Researcher: The target is a CBM2 domain-containing protein from Actinomycetes: MTTVLDDINDAVKDYPTNYLTIEIIDVNWPGVAINDGEEVEFRFQVTNRGPLTMTDLSFKVEGRNGTEIKVSGAAAQWEDWHETRPGWFPDLNAHAGTTPVTWTGDPFLFRATNAFTTPRELVRVSVAGWQTTWDHMLTNHTEADPDLRGSYSSAVAVQ

The starting design is a 63-residue minibinder: GIEEFLRKTRETLRARYEGKIYKVRNLLVEQEEDGTIHFWVLPEDPNGVILNFIPVEEVELLQ

Where do they meet?

Modeller: The binder's third strand pairs with the target's strand around W130 to T132. Binder I37 and F39, on the fourth strand, lie against the target helix bearing L5, I8, N9, V12 and K13. The binder's first helix and L27 gather around target W134, in a loop beside D135. All structures and outcomes here are computed predictions, and none is an experimental measurement.

Researcher: What does E3S/F5L do in the binder's first helix?

Modeller: It is predicted to improve binding and becomes the running best. Binder F5 only grazes target V4 and D7, whereas leucine settles against D7 and I8, perhaps fitting that helix better than a ring. Serine removes a charge, while position 3 stays in light contact. Neither mutation can be credited alone.

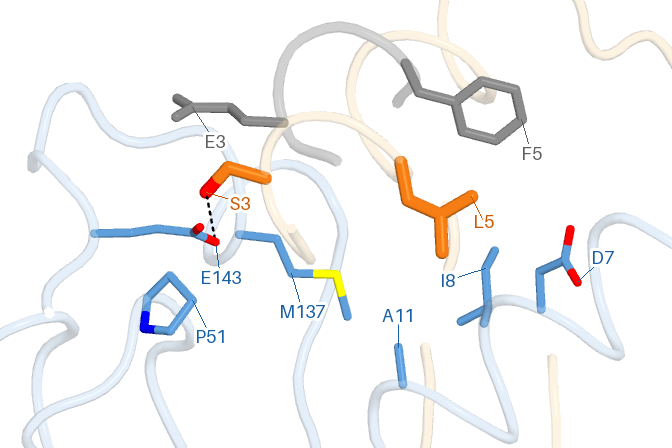
E3S/F5L near target D7, I8, P51 and M137, with the old binder laid onto the new pose, old side chains gray, new ones orange and target residues blue. Here and below, any dashes link polar atoms that lie close in one sampled model; the discussion ignores those that don't recur across predictions.

Researcher: How about R10V/I37V?

Modeller: That ranks worse. Valine at helix position 10 touches target W134 and L138 but cannot keep arginine's salt bridge to D135. Binder V37 retains the same neighbours, possibly filling less space, and binder V24 loses target W134.

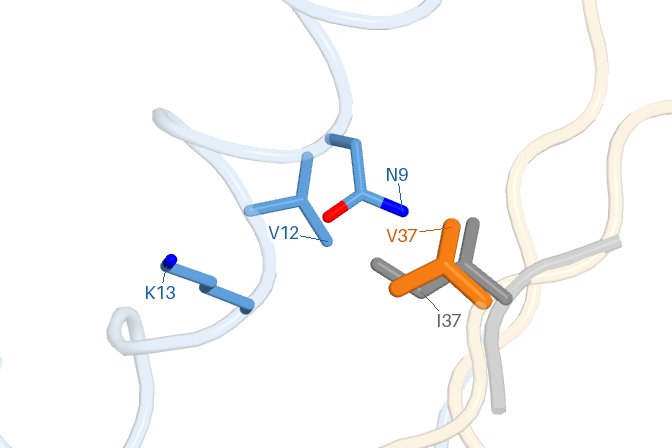
I37V beside target N9, V12 and K13.

Researcher: And V24L/N26Y, where a loop enters the third strand?

Modeller: It is less likely to bind, by the model. Position 24 loses its contact with target W134. Tyrosine rests against target T133 and D135 but gives up asparagine's hydrogen bonds to D135 and the W134 backbone, suggesting that a small polar side chain suits this spot.

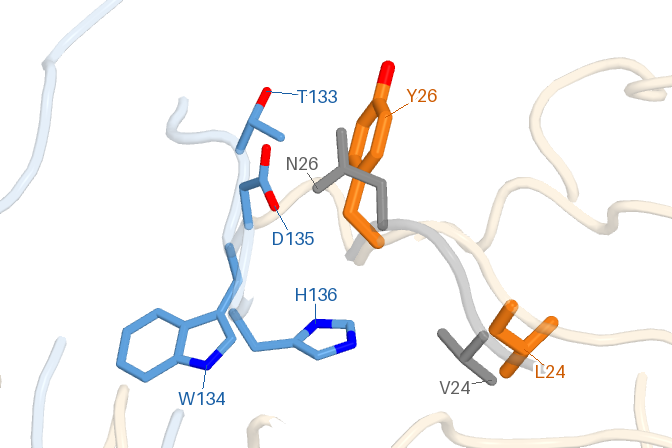
V24L/N26Y near target T133, W134, D135 and H136.

Researcher: What happens with T9K/V24W?

Modeller: It ranks about the same, so the running best stays. Binder T9 touches target V4, I8 and W134, while lysine keeps only V4. Tryptophan at 24 holds target W134 and adds L5, so gain and loss may cancel.

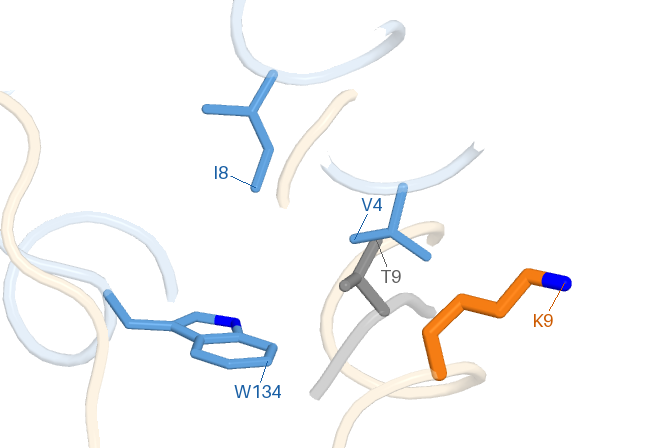
T9K with target V4, I8 and W134.

Researcher: What about I37Q/F39L, both on the fourth strand?

Modeller: It ranks far worse, and the model cannot place the binder reliably. The original pair covers the target helix from L5 to K13. Making one polar and the other smaller plausibly erodes that hydrophobic patch.

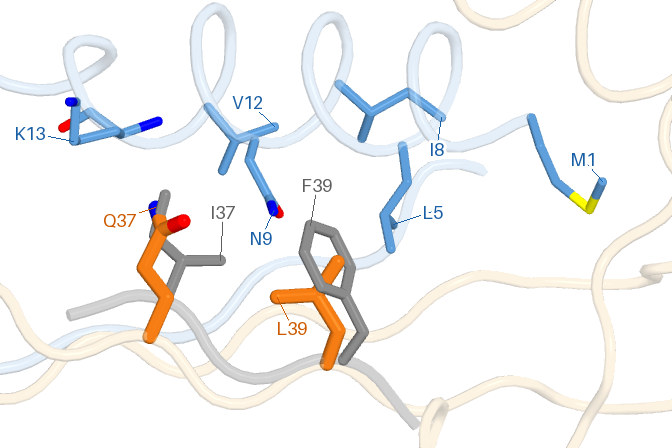
I37Q/F39L with target L5, I8, N9, V12 and K13.

Researcher: And V29N/F39V?

Modeller: This is predicted to be severely damaging, again with no trustworthy arrangement to inspect. Binder V29 makes a backbone hydrogen bond to target T132, and F39 covers target L5, I8 and N9. Asparagine favors strands less than valine does, and valine lacks phenylalanine's reach; either could matter.

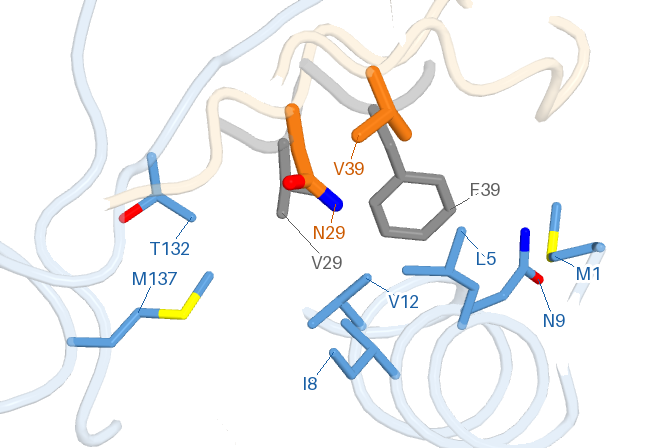
V29N/F39V laid onto the earlier design's pose, with target L5, I8, N9, V12 and T132.

Researcher: How does R25K/V29I fare on the third strand?

Modeller: It ranks better, and both mutations carry forward. Lysine gives up the salt bridge to target D135 and merely brushes W134. Isoleucine keeps the backbone bond to target T132 and adds packing there. Its extra carbon may fill space while preserving a strand-friendly branched shape, though its effect is not isolated.

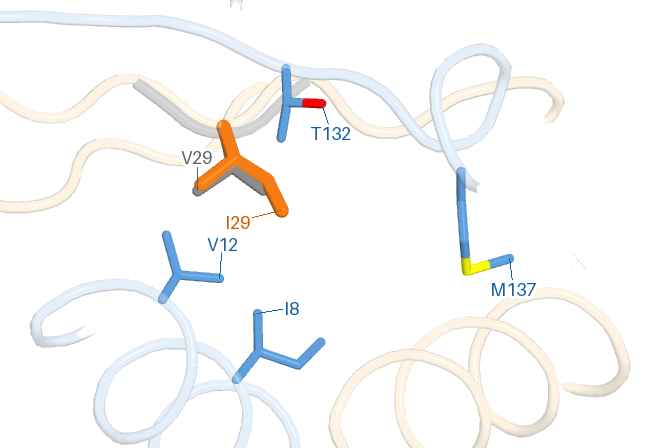
V29I among target I8, V12, T132 and M137.

Researcher: What does L27F/L62Y do?

Modeller: It is predicted to impair binding greatly. Phenylalanine keeps leucine's contacts with target W134 and adds L5 and I8, while tyrosine, on the fifth strand, just reaches target M1. Binder T9 loses target I8, and binder L28 loses target Q131. Crowding is possible, but the contacts hardly explain so large a drop.

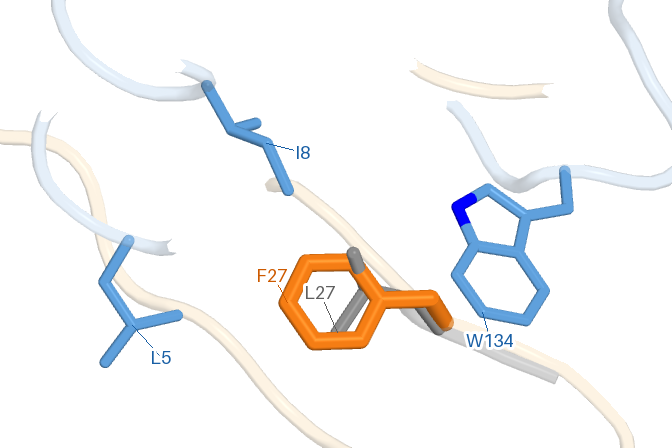
L27F with target L5, I8 and W134.

Researcher: And G35W/F39L?

Modeller: That variant ranks worse. Position 35, on the fourth strand, makes no lasting target contact either way. Leucine at 39 keeps target L5 and I8 but loses N9, and binder Q31 loses its hydrogen bond to target K13. The larger ring may seat the helix better.

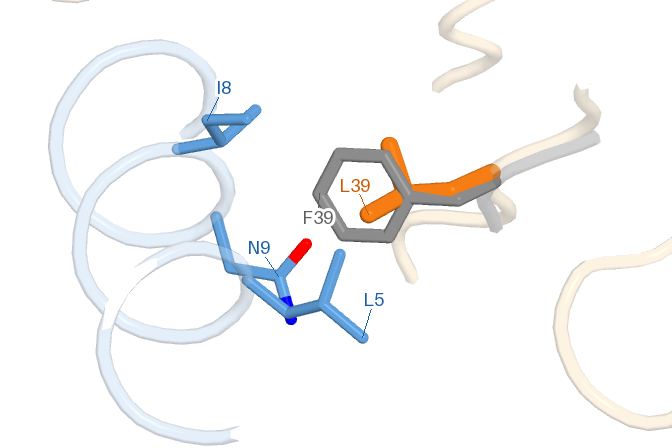
F39L beside target L5, I8 and N9.

Researcher: What about N26T/E33I?

Modeller: It is predicted to be advantageous and becomes the running best. Threonine keeps a hydrogen bond to target D135 and nestles against T133 and D135. In the loop, isoleucine retains the backbone bond to target A128, shedding both a salt bridge to K60 and a like-charge encounter with E83. Closer packing or reduced repulsion may outweigh the losses, which include binder R10's salt bridge and L27's backbone bond.

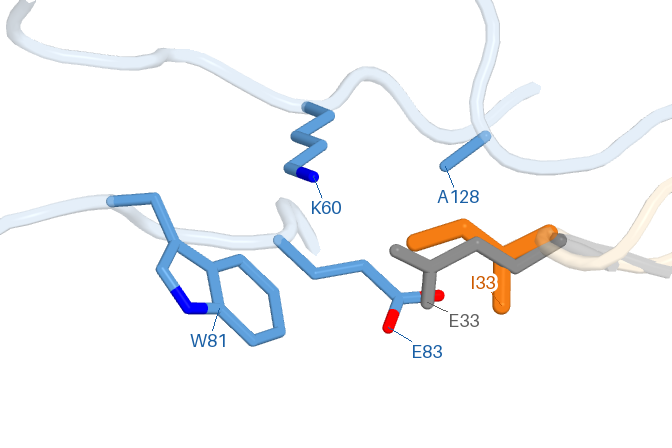
E33I near target K60, W81, E83 and A128.

Researcher: How does L27Q/I37Y compare?

Modeller: It is far less likely to bind, by the model, and no dependable complex emerges. Glutamine puts a polar group where leucine meets target W134, and tyrosine may be too bulky for isoleucine's place against target N9, V12 and K13.

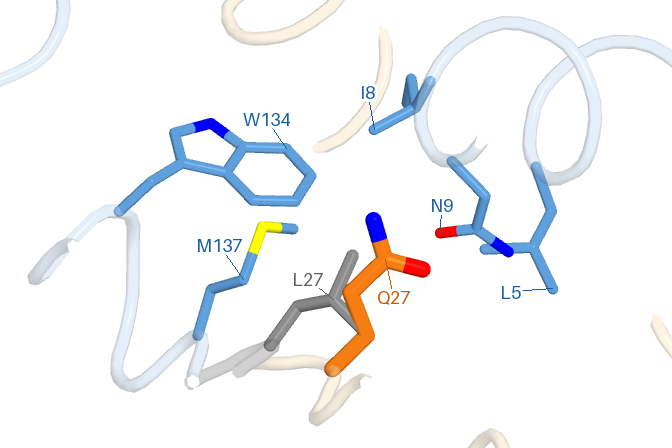
L27Q with target L5, I8, N9, W134 and M137.

Researcher: And L5V/E30R?

Modeller: It ranks worse. Valine keeps target D7 and I8 and adds A11. Arginine, on the third strand, keeps target Q131, adds W130 and hydrogen-bonds to the D56 backbone. These gains leave the decline unexplained.

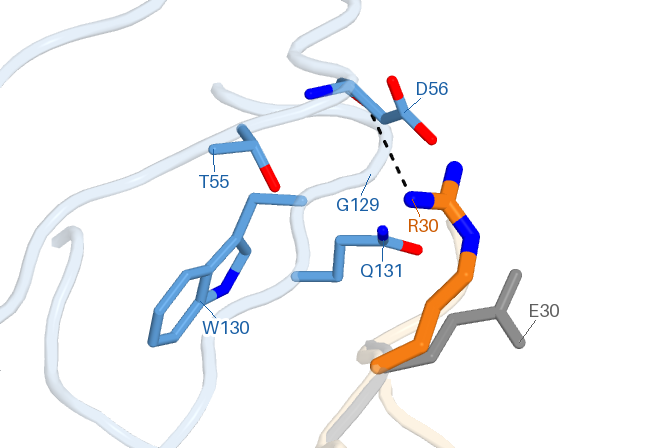
E30R near target D56, W130 and Q131.

Researcher: What happens with L5K/K25S?

Modeller: It is predicted to impair binding. Serine preserves the backbone hydrogen bond to target W134, but lysine at 5 loses target I8, and binder I2 loses target Y15 and Y19. The binder's helix may sit less snugly.

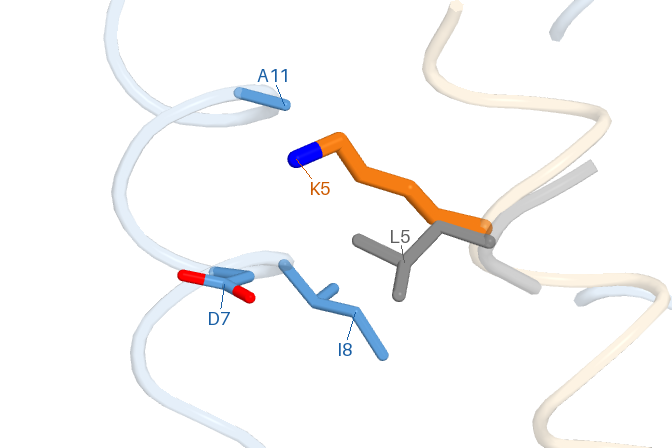
L5K beside target D7, I8 and A11.

Researcher: And L5V/R10A?

Modeller: This ranks far worse. Valine again adds target A11, while alanine still touches target W134 but loses arginine's hydrogen bond to its backbone. The drop exceeds that of L5V/E30R, which hints that binder R10 matters.

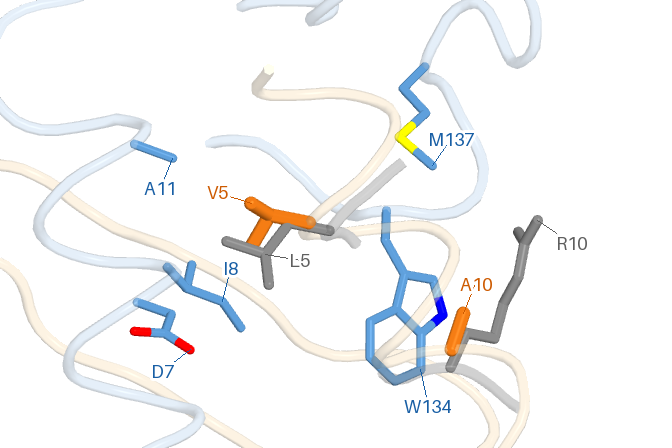
L5V/R10A with target D7, I8, A11 and W134.

Researcher: What does L27W/Q31I do on the third strand?

Modeller: It is predicted to be very damaging, leaving the binder's placement uncertain. Binder Q31 hydrogen-bonds to target W130 and the K13 backbone, linking strand and helix as an isoleucine side chain cannot. Tryptophan at 27 may also crowd target W134.

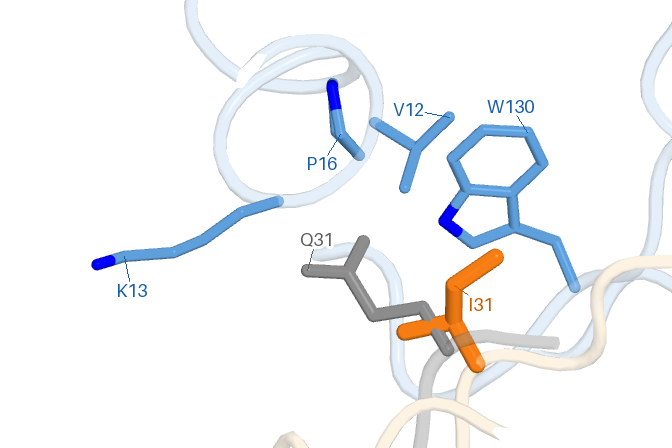
Q31I among target V12, K13, P16 and W130.

Researcher: How about I29V/L61F?

Modeller: It ranks far worse. Valine keeps isoleucine's contacts with target V12 and T132, while phenylalanine, on the fifth strand, keeps target L5 but loses T2. Binder L6 loses target I8 and M137, and binder S3 its bond to target L138. The first helix gains other contacts, so it may shift, but neither mutation can be singled out.

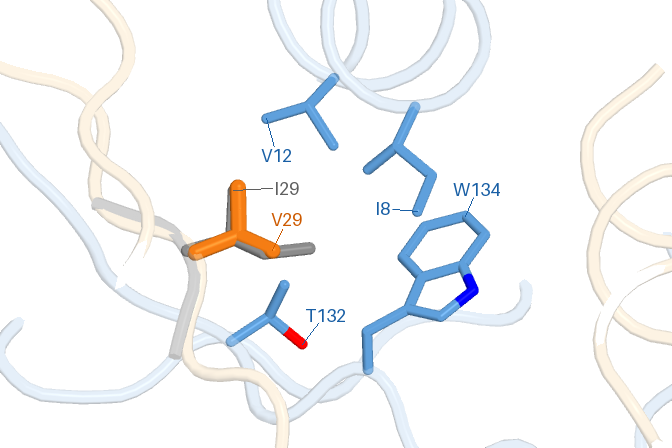
I29V with target I8, V12, T132 and W134.

Researcher: And S3E/F39Y?

Modeller: By the model, it is much less likely to bind. Glutamate touches target P51 but forfeits serine's hydrogen bond to the L138 backbone. Tyrosine gains hydrogen bonds to target L5 and N9, yet binder I2 loses target Y15 and Y19, and binder Q31 its bond to target K13. Accommodating the charge or the hydroxyl may disturb the wider fit.

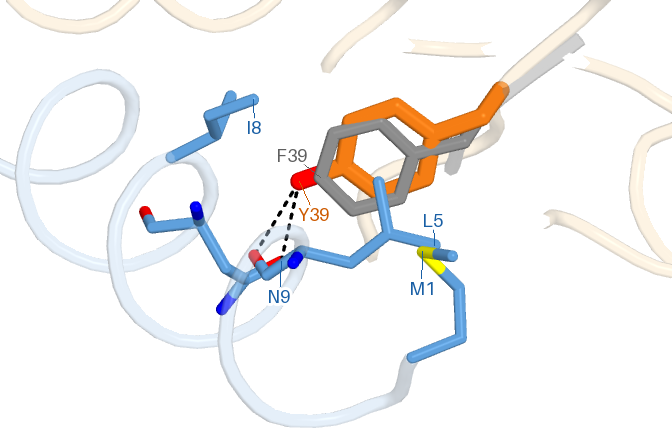
F39Y beside target M1, L5, I8 and N9.

Researcher: What about L5K/R10K?

Modeller: It ranks far worse. The lysines form salt bridges with target D7 and D135, but position 5 loses target I8 and position 10 its bond to the W134 backbone. Binder I2 also leaves target A11, Y15 and Y19. Charge pairing apparently cannot replace those contacts.

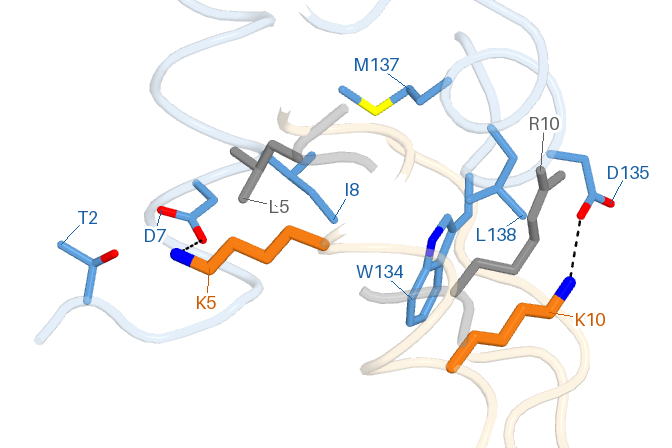
L5K/R10K with target D7, I8, W134 and D135.

Researcher: Which design is best overall?

Modeller: The one carrying E3S/F5L/R25K/N26T/V29I/E33I, which ranks far better than the start and has a confidently predicted interface: GISELLRKTRETLRARYEGKIYKVKTLLIEQEIDGTIHFWVLPEDPNGVILNFIPVEEVELLQ

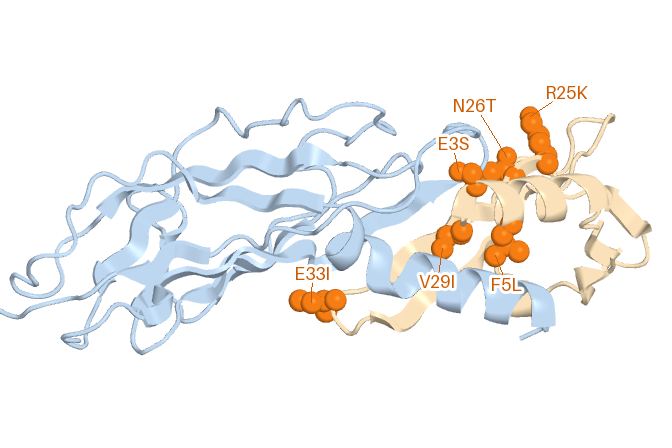
The final complex, with the target pale blue, the binder pale orange and side chains that differ from the start as orange spheres.

Researcher: So what does this target want from a binder?

Modeller: The mutations come in pairs, so individual preferences are inferences. The predictions favor well-fitted hydrophobic side chains against the target's helix and W134: on the binder, leucine at 5, 27 and 61, isoleucine at 29 and 37, and phenylalanine at 39. Binder I2, L6 and T9 extend that surface.

Around it, they favor backbone pairing with target A128, W130 and T132, plus specific hydrogen bonds: binder S3 to target L138, binder R10 to target W134, binder T26 to target D135, and binder Q31 to target K13 and W130. Binder position 33 needs no negative charge.

They disfavor polar or smaller replacements in the hydrophobic patch, aromatic bulk at binder 26, 27, 37 or 61, and replacing R10. An extra contact or salt bridge does not, by itself, make a variant rank better.